# Side-chain swaps in a minibinder against a DUF4177 protein

The target was a DUF4177 domain-containing protein from Actinomycetes.

Target sequence: MGIFKDAKANMVAQDARKARQAGRQVFAAMLNTPFTQHTMSGEIADWAIMIEAIEAEGWQLTHWAIGMDTKGRPQAYPVFHGRMM

Starting binder sequence: SEEEEEEEAREELRELIRQVFELLREGGDEEEVAGIAANLILQKFGYSGLRRAIRILREIRDEQRSERHKRAIQRVIEILEEMLRRAQ

Predicted structure:
């Protein structure tokens, strides 16, 4: 369980790093539905870990939108801007 | 030895596949879980070890009784094969 969440975070971090190295000013991502659903209000650690991994590569979250997959499960579409050097 | 390395690889892949099944049972997205599993395998085995990993995964797939489980393993195999094609 934990190694899959870590791997997912590492994969998005790699994308974020490549975008920064390519000199892009904006990084947009899709965060898929969490591996487990919660029936109560609370943290969505699956998404939080990926956002943290992206920001660690020099990005700042600036916009957040929600969508759905074809089964009606939630997806997130964060947009990041490069931090000032 | 090579025989010890082969058995270790088989055990690691069985454990990873067990985790794939658990994630799918909890409602995880089949395509995403397979993609992450393939990435984990690439990180562990490297491109040079992918053919060995694929061979072992085929053995594990053929041992499954569940068609859903066979399909999940097959998807991991397909992604690994694509990774090999891209590396050439």
């Amino acid at each position: 369980m934990g190694i899959f969440k870590d791997a997912k975070a590492n994969m998005v971090a790699q994308d974020a790093r490549k975008a920064r190295q390519a000199g892009r000013q904006v990084f947009a991502a899709m965060l898929n539905t969490p591996f487990t659903q919660h029936t109560m209000s609370g943290e969505i650690a699956d998404w939080a870990i990926m956002i943290e991994a992206i920001e660690a590569e020099g990005w700042q979250l600036t916009h957040w939108a929600i969508g759905m997959d074809t089964k009606g499960r939630p997806q997130a579409y964060p947009v990041f801007h490069g931090r000032m050097m | 030895s090579e025989e010890e390395e082969e058995e270790e690889a088989r055990e690691e892949l069985r454990e990873l596949i067990r985790q794939v099944f658990e994630l799918l049972r909890e409602g995880g997205d089949e395509e995403e879980v397979a993609g992450i599993a393939a990435n984990l395998i690439l990180q562990k085995f490297g491109y040079s070890g992918l053919r060995r990993a694929i061979r072992i995964l085929r053995e594990i797939r053929d041992e499954q009784r569940s068609e859903r489980h066979k399909r999940a393993i097959q998807r991991v195999i397909e992604i690994l094969e694509e990774m090999l094609r891209r590396a050439q």

Every structure and outcome below reflects how a predictive model saw the interface, and none was measured in a laboratory.

1. The first candidate carried G28A, at a binder loop position where glycine only grazed target F35 and R73. The swap was computed to be favorable, and this candidate became the incumbent, the best design so far. Alanine rested against target F35, although binder V33 lost touch with that ring. The added methyl group probably gave the loop a useful nonpolar contact.

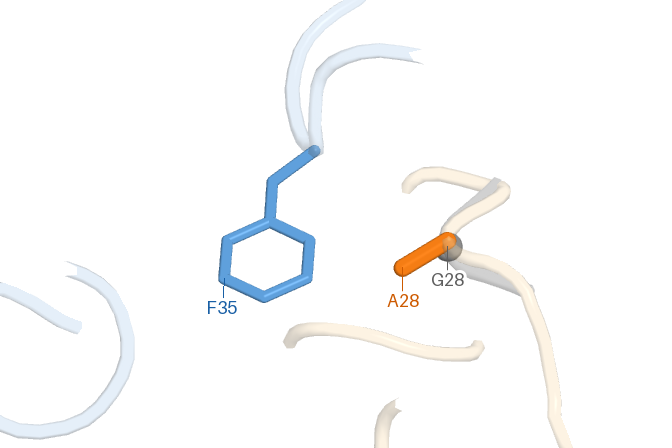
Binder swap G28A is shown beside target F35, with the old side chain in gray, the new one in orange and the target in blue. Each close-up shows one of several predicted models, with close polar atoms joined by dashes; the discussion ignores those that don't recur across predictions.

2. L16M, E32V and I36Y were made together. Binder L16 had touched target F4, E32 had hydrogen-bonded to target N32, and I36 had lain against target F4, K8 and F35. The candidate was expected to be a far weaker binder and was dropped. It could not be placed reliably on the target. Valine cannot make the side-chain hydrogen bond, and tyrosine may have crowded the aromatic rings, but no single swap could be blamed.

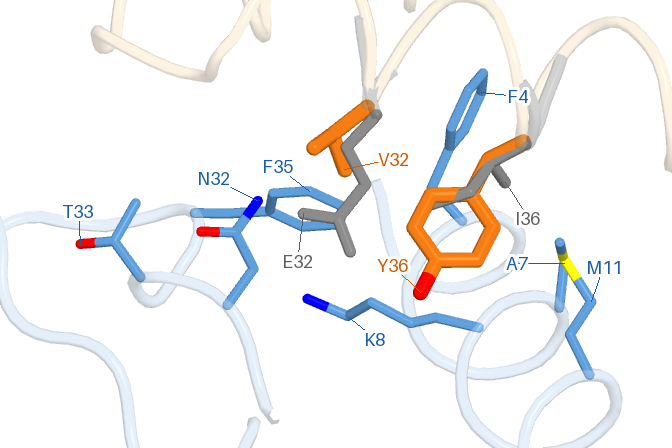
Binder swaps I36Y and E32V are overlaid on the earlier pose, near target F4, K8, N32 and F35.

3. The next candidate combined I36V, N39Y and A72L. In the binder's second helix, I36 had contacted target F4, K8 and F35, and N39 had met target M11; A72, in the fourth helix, had no steady target contact. Superior by the score, this candidate became the incumbent. V36 kept target F4 and K8, Y39 spread across target A7, N10 and M11, and L72 stayed off the interface. Binder E32 gained target K8 and F35, and binder V33 regained F35. Broader packing may explain the gain, though the swaps' contributions were not separated.

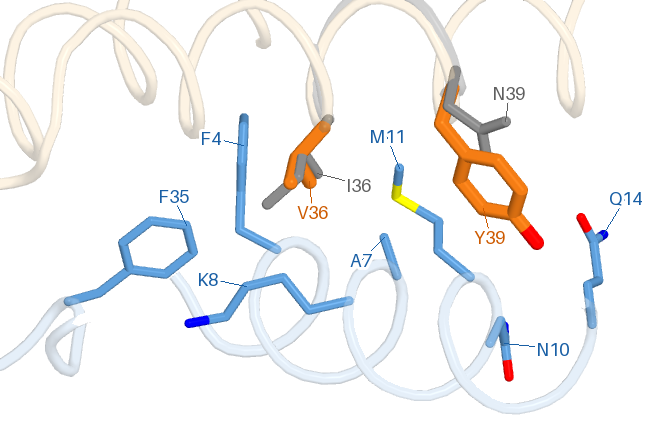
Binder swaps I36V and N39Y appear with target F4, A7, K8, N10, M11 and F35.

4. Q19E altered a glutamine in the binder's first helix that hydrogen-bonded to the backbone of target M1 and leaned on target F4. Predicted binding was essentially unchanged, so the incumbent stayed. Glutamate preserved both interactions, plausibly because it has nearly the same shape, while binder E22 lost contact with M1.

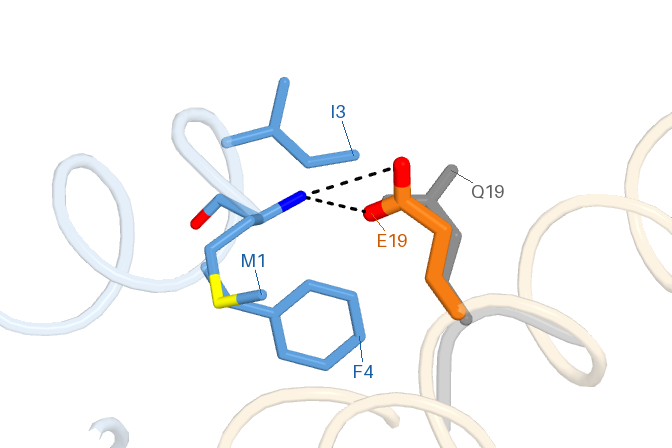
Binder swap Q19E is shown with target M1, I3 and F4.

5. G35V added a side chain in the binder's second helix, where glycine had only brushed target M11. This was predicted to boost binding and was carried forward. Valine itself still hardly reached M11, but binder D29 gained a hydrogen bond to target N32, and binder V36 met target F35. The benefit may have been indirect, with a less flexible residue settling the helix against the target.

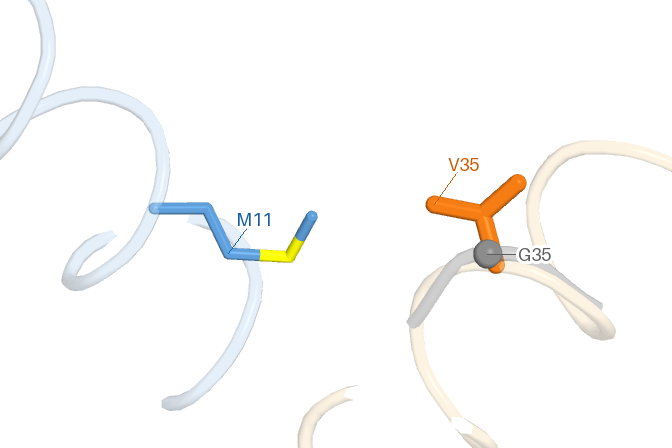
Binder swap G35V is shown next to target M11.

6. L16E, G27H and V36K came as a set. Binder L16 had touched target F4, the backbone of G27 had hydrogen-bonded to target R73, and V36 had contacted target F4, K8 and F35. The set was computed to be highly unfavorable and was discarded. No dependable pose emerged. Placing charges against the target's phenylalanines was a likely cost, and histidine may also have strained a loop shape that suited glycine.

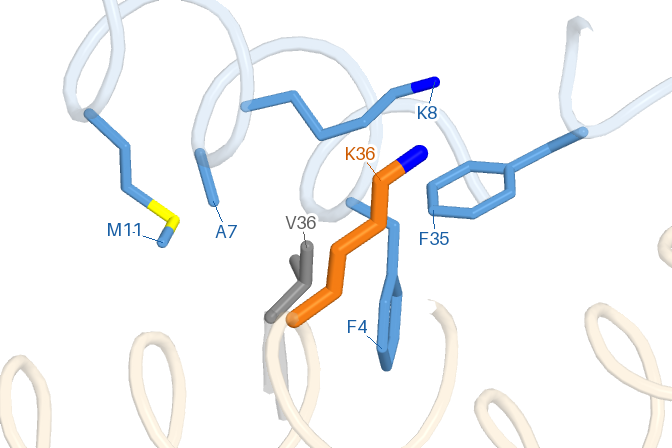
Binder swap V36K is overlaid on the earlier pose, among target F4, A7, K8, M11 and F35.

7. V33E replaced a valine in the binder's second helix that sat against target F35. The candidate was far inferior by the score, and the incumbent remained. Binder E33 and E32 both formed salt bridges with target K8, but neither packed against F35. Binder Q19 also lost target F4, and D29 lost its hydrogen bond to target N32. The new ion pairs apparently could not repay the loss of packing around the aromatic rings.

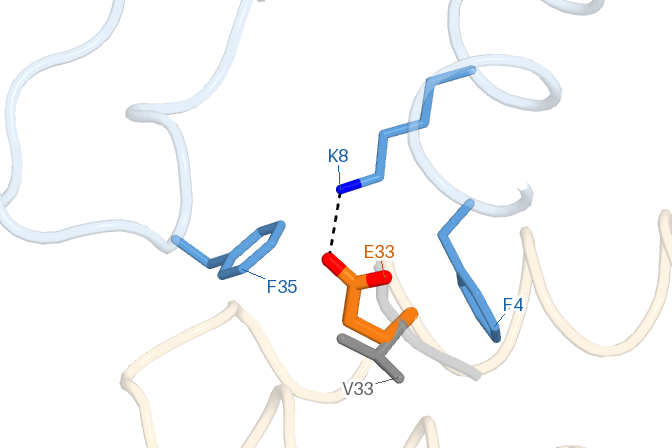
Binder swap V33E appears with target F4, K8 and F35.

8. V20G removed a side chain from the binder's first helix that had touched target F4. The swap was computed to be about neutral and was not kept. Glycine scarcely reached F4, and binder Q19 picked up target I3. Binder V36 lost target F35, while D29 lost both its hydrogen bond to target N32 and its closeness to the like-charged target D69. These shifts may have offset one another.

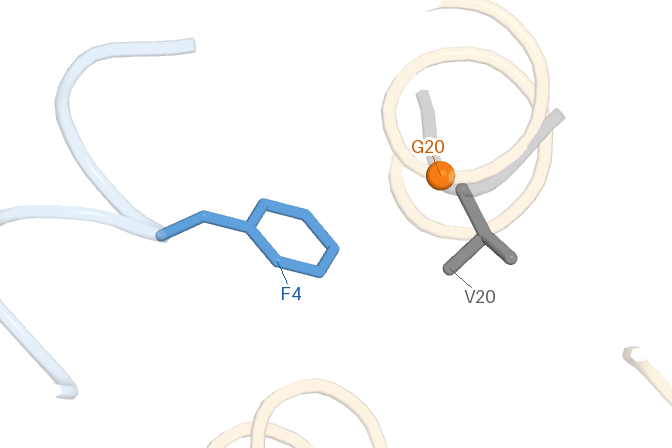
Binder swap V20G is shown beside target F4.

9. A28V, D29W and Y39L were tried together. Binder A28 had rested on target F35, and Y39 on target A7 and M11. Binder D29 had hydrogen-bonded to target N32 and formed a salt bridge with target R73, close to target D69. The swaps were predicted to diminish binding greatly and were set aside. The binder's placement became uncertain. Larger side chains may have overfilled the loop, although the helix swap could also have contributed.

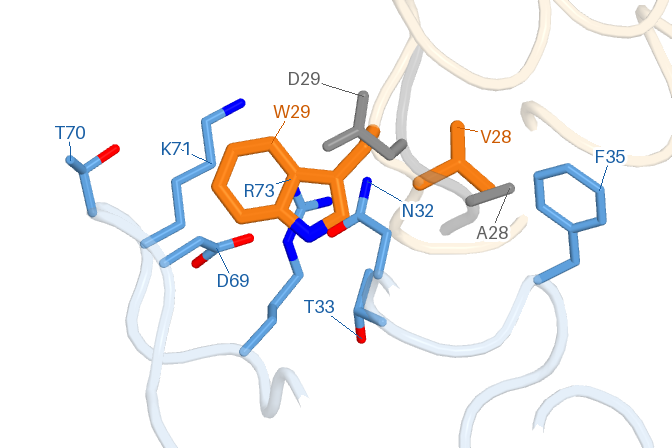
Binder swaps D29W and A28V are overlaid on the earlier pose, near target N32, T33, F35, D69 and R73.

10. Another candidate joined L23A, E32D and Y39M. Binder L23 had contacted target M1, F4 and F35; E32 had lain against target K8, N32 and F35, hydrogen-bonding to N32; and Y39 had covered target A7 and M11. Expected to be a much weaker binder, it left the incumbent in place. Its pose was too uncertain to assign contacts. Shortening L23 and E32 plausibly stripped packing from the phenylalanines, but neither swap was tested alone.

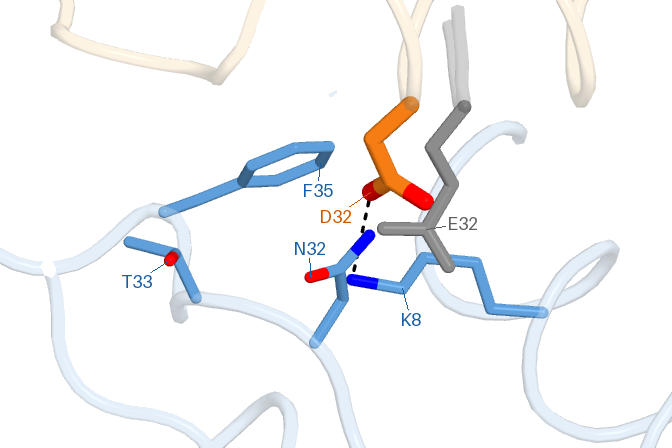
Binder swap E32D is shown with target K8, N32, T33 and F35.

11. V35L lengthened a binder side chain that had only skimmed target M11. The swap was computed to be unfavorable, so valine stayed. Leucine did pack against M11, but binder V36 lost target F35. That loss also occurred in neutral candidates, so the contacts did not fully explain the decline.

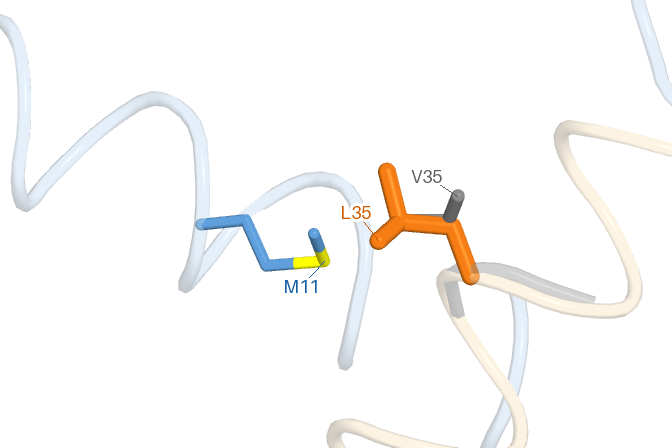
Binder swap V35L appears next to target M11.

12. Q19E was tried again, now in a binder carrying V35. Glutamine had still touched target F4 and hydrogen-bonded to the backbone of target M1. By the score, the candidate was level with the incumbent, which was retained. Glutamate kept F4 but this time lacked the hydrogen bond, and binder V36 lost target F35. The bond to M1 therefore seemed to contribute little.

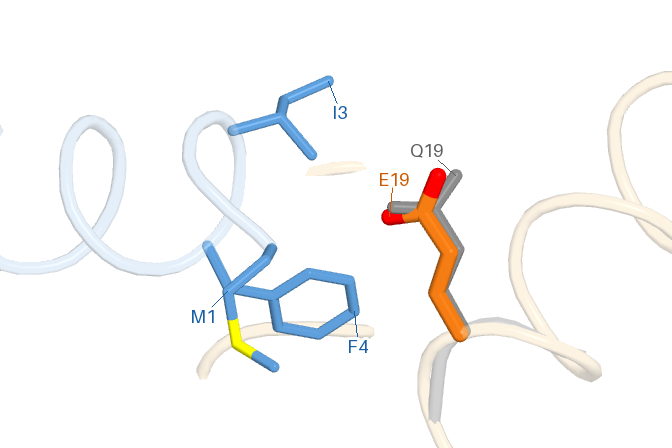
Binder swap Q19E is drawn beside target M1, I3 and F4.

13. A28L, D29L and V33A were combined. Binder A28 and V33 had both touched target F35, while D29 had made polar contacts with target N32 and R73 near target D69. The combination was predicted to diminish binding sharply and was not adopted. No trustworthy arrangement of the complex resulted. As in candidate 9, bulk in the loop may have interfered, and alanine at binder position 33 may have been too short to cover F35.

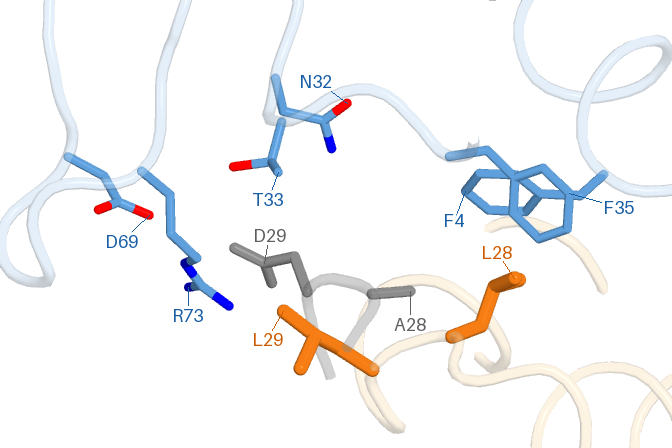
Binder swaps D29L and A28L are overlaid on the earlier pose, near target N32, T33, F35, D69 and R73.

14. Y39V put a small branched residue in place of the binder tyrosine lying on target A7 and M11. The candidate was expected to bind about as well as the incumbent, and tyrosine was kept. Valine held only M11. Binder E26 gained a hydrogen bond to target T36, and binder V36 lost target F35. An aromatic ring thus appeared dispensable here.

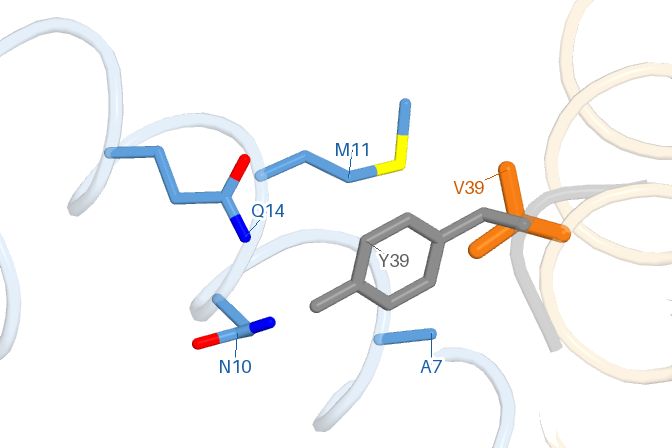
Binder swap Y39V is shown with target A7, N10, M11 and Q14.

15. Q19W introduced tryptophan where the binder's glutamine had met target F4 and the backbone of target M1. This swap was computed to be strongly unfavorable and was dropped. The binder had no well-defined position on the target. Since glutamate was tolerated even without the hydrogen bond, the size of the indole ring was the likelier problem.

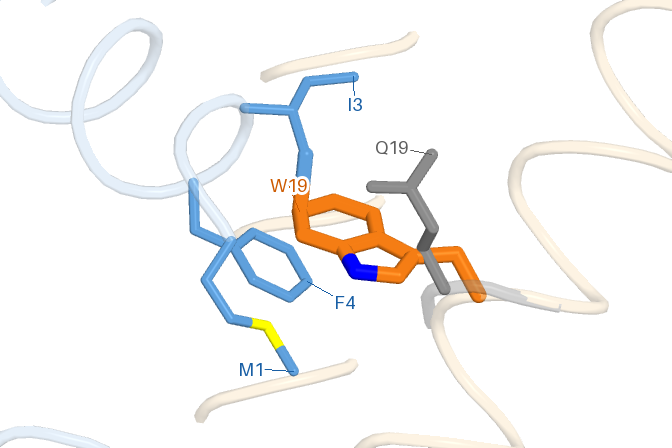
Binder swap Q19W appears with target M1, I3 and F4.

16. D29P, V33L and L80V were made together. Binder D29 had bonded to target N32 and R73 while lying near target D69, V33 had touched target F35, and L80 in the fourth helix had no lasting target contact. The candidate was expected to be a stronger binder and became the incumbent. Proline nestled against target N32, T33 and F35, leucine reached both target F4 and F35, and V80 remained off the interface. Binder A37 lost F4, and binder E32 stopped packing against N32 but kept its hydrogen bond. Proline may have stiffened the loop and relieved charge repulsion while leucine filled space between the rings, though no swap was isolated.

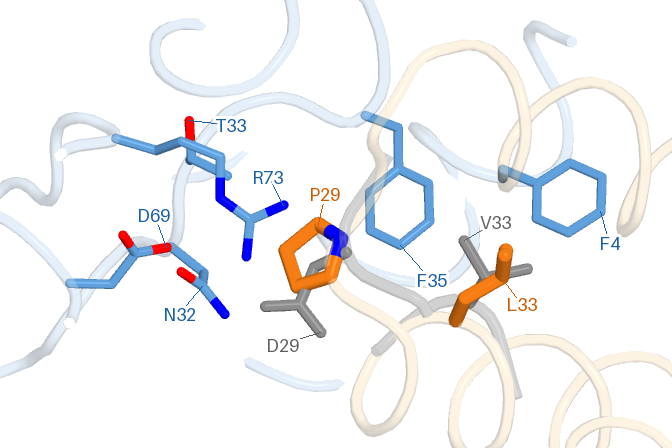
Binder swaps D29P and V33L are shown with target F4, N32, T33, F35, D69 and R73.

Candidate 16 was the best design overall, far superior to the start by the score and with a confidently predicted interface. It carried G28A, D29P, V33L, G35V, I36V, N39Y, A72L and L80V.

Final binder sequence: SEEEEEEEAREELRELIRQVFELLREGAPEEELAVVAAYLILQKFGYSGLRRAIRILREIRDEQRSERHKRLIQRVIEIVEEMLRRAQ

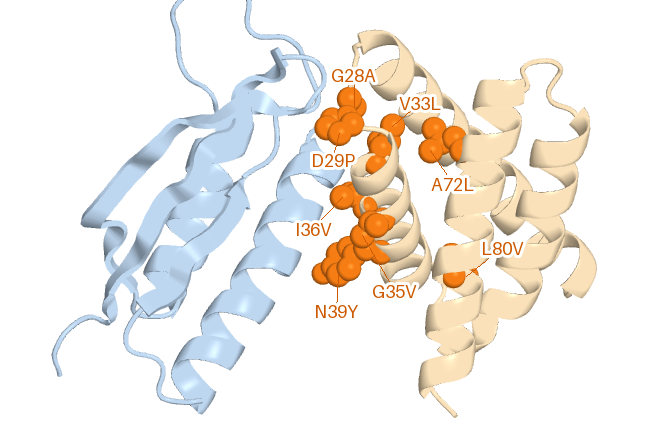
The whole final complex is shown with the target in pale blue, the binder in pale orange and the side chains that differ from the start as orange spheres.

Above all, the predictions favored close nonpolar cover for target F4 and F35. Binder L23, L33 and V36 touched both rings, with L16 and L40 adding to the cover on F4, whereas V20 seemed dispensable. In the binder loop they favored compact residues: glycine at 27, whose backbone bonded to target R73, alanine at 28 and proline at 29. Glutamate at binder position 32 both bonded to target N32 and lay against F35. Near target M11, binder position 35 did better with valine than with glycine or leucine, and position 39 accepted tyrosine or valine. Position 19 accepted glutamine or glutamate.

The clearest things to avoid in the binder were glutamate at 33, despite its salt bridge, and tryptophan at 19. Less certainly, because the swaps came in groups, the predictions also disfavored charges at 16 and 36, bulky residues at 28, 29 and 36, and shorter side chains at 23 and 32.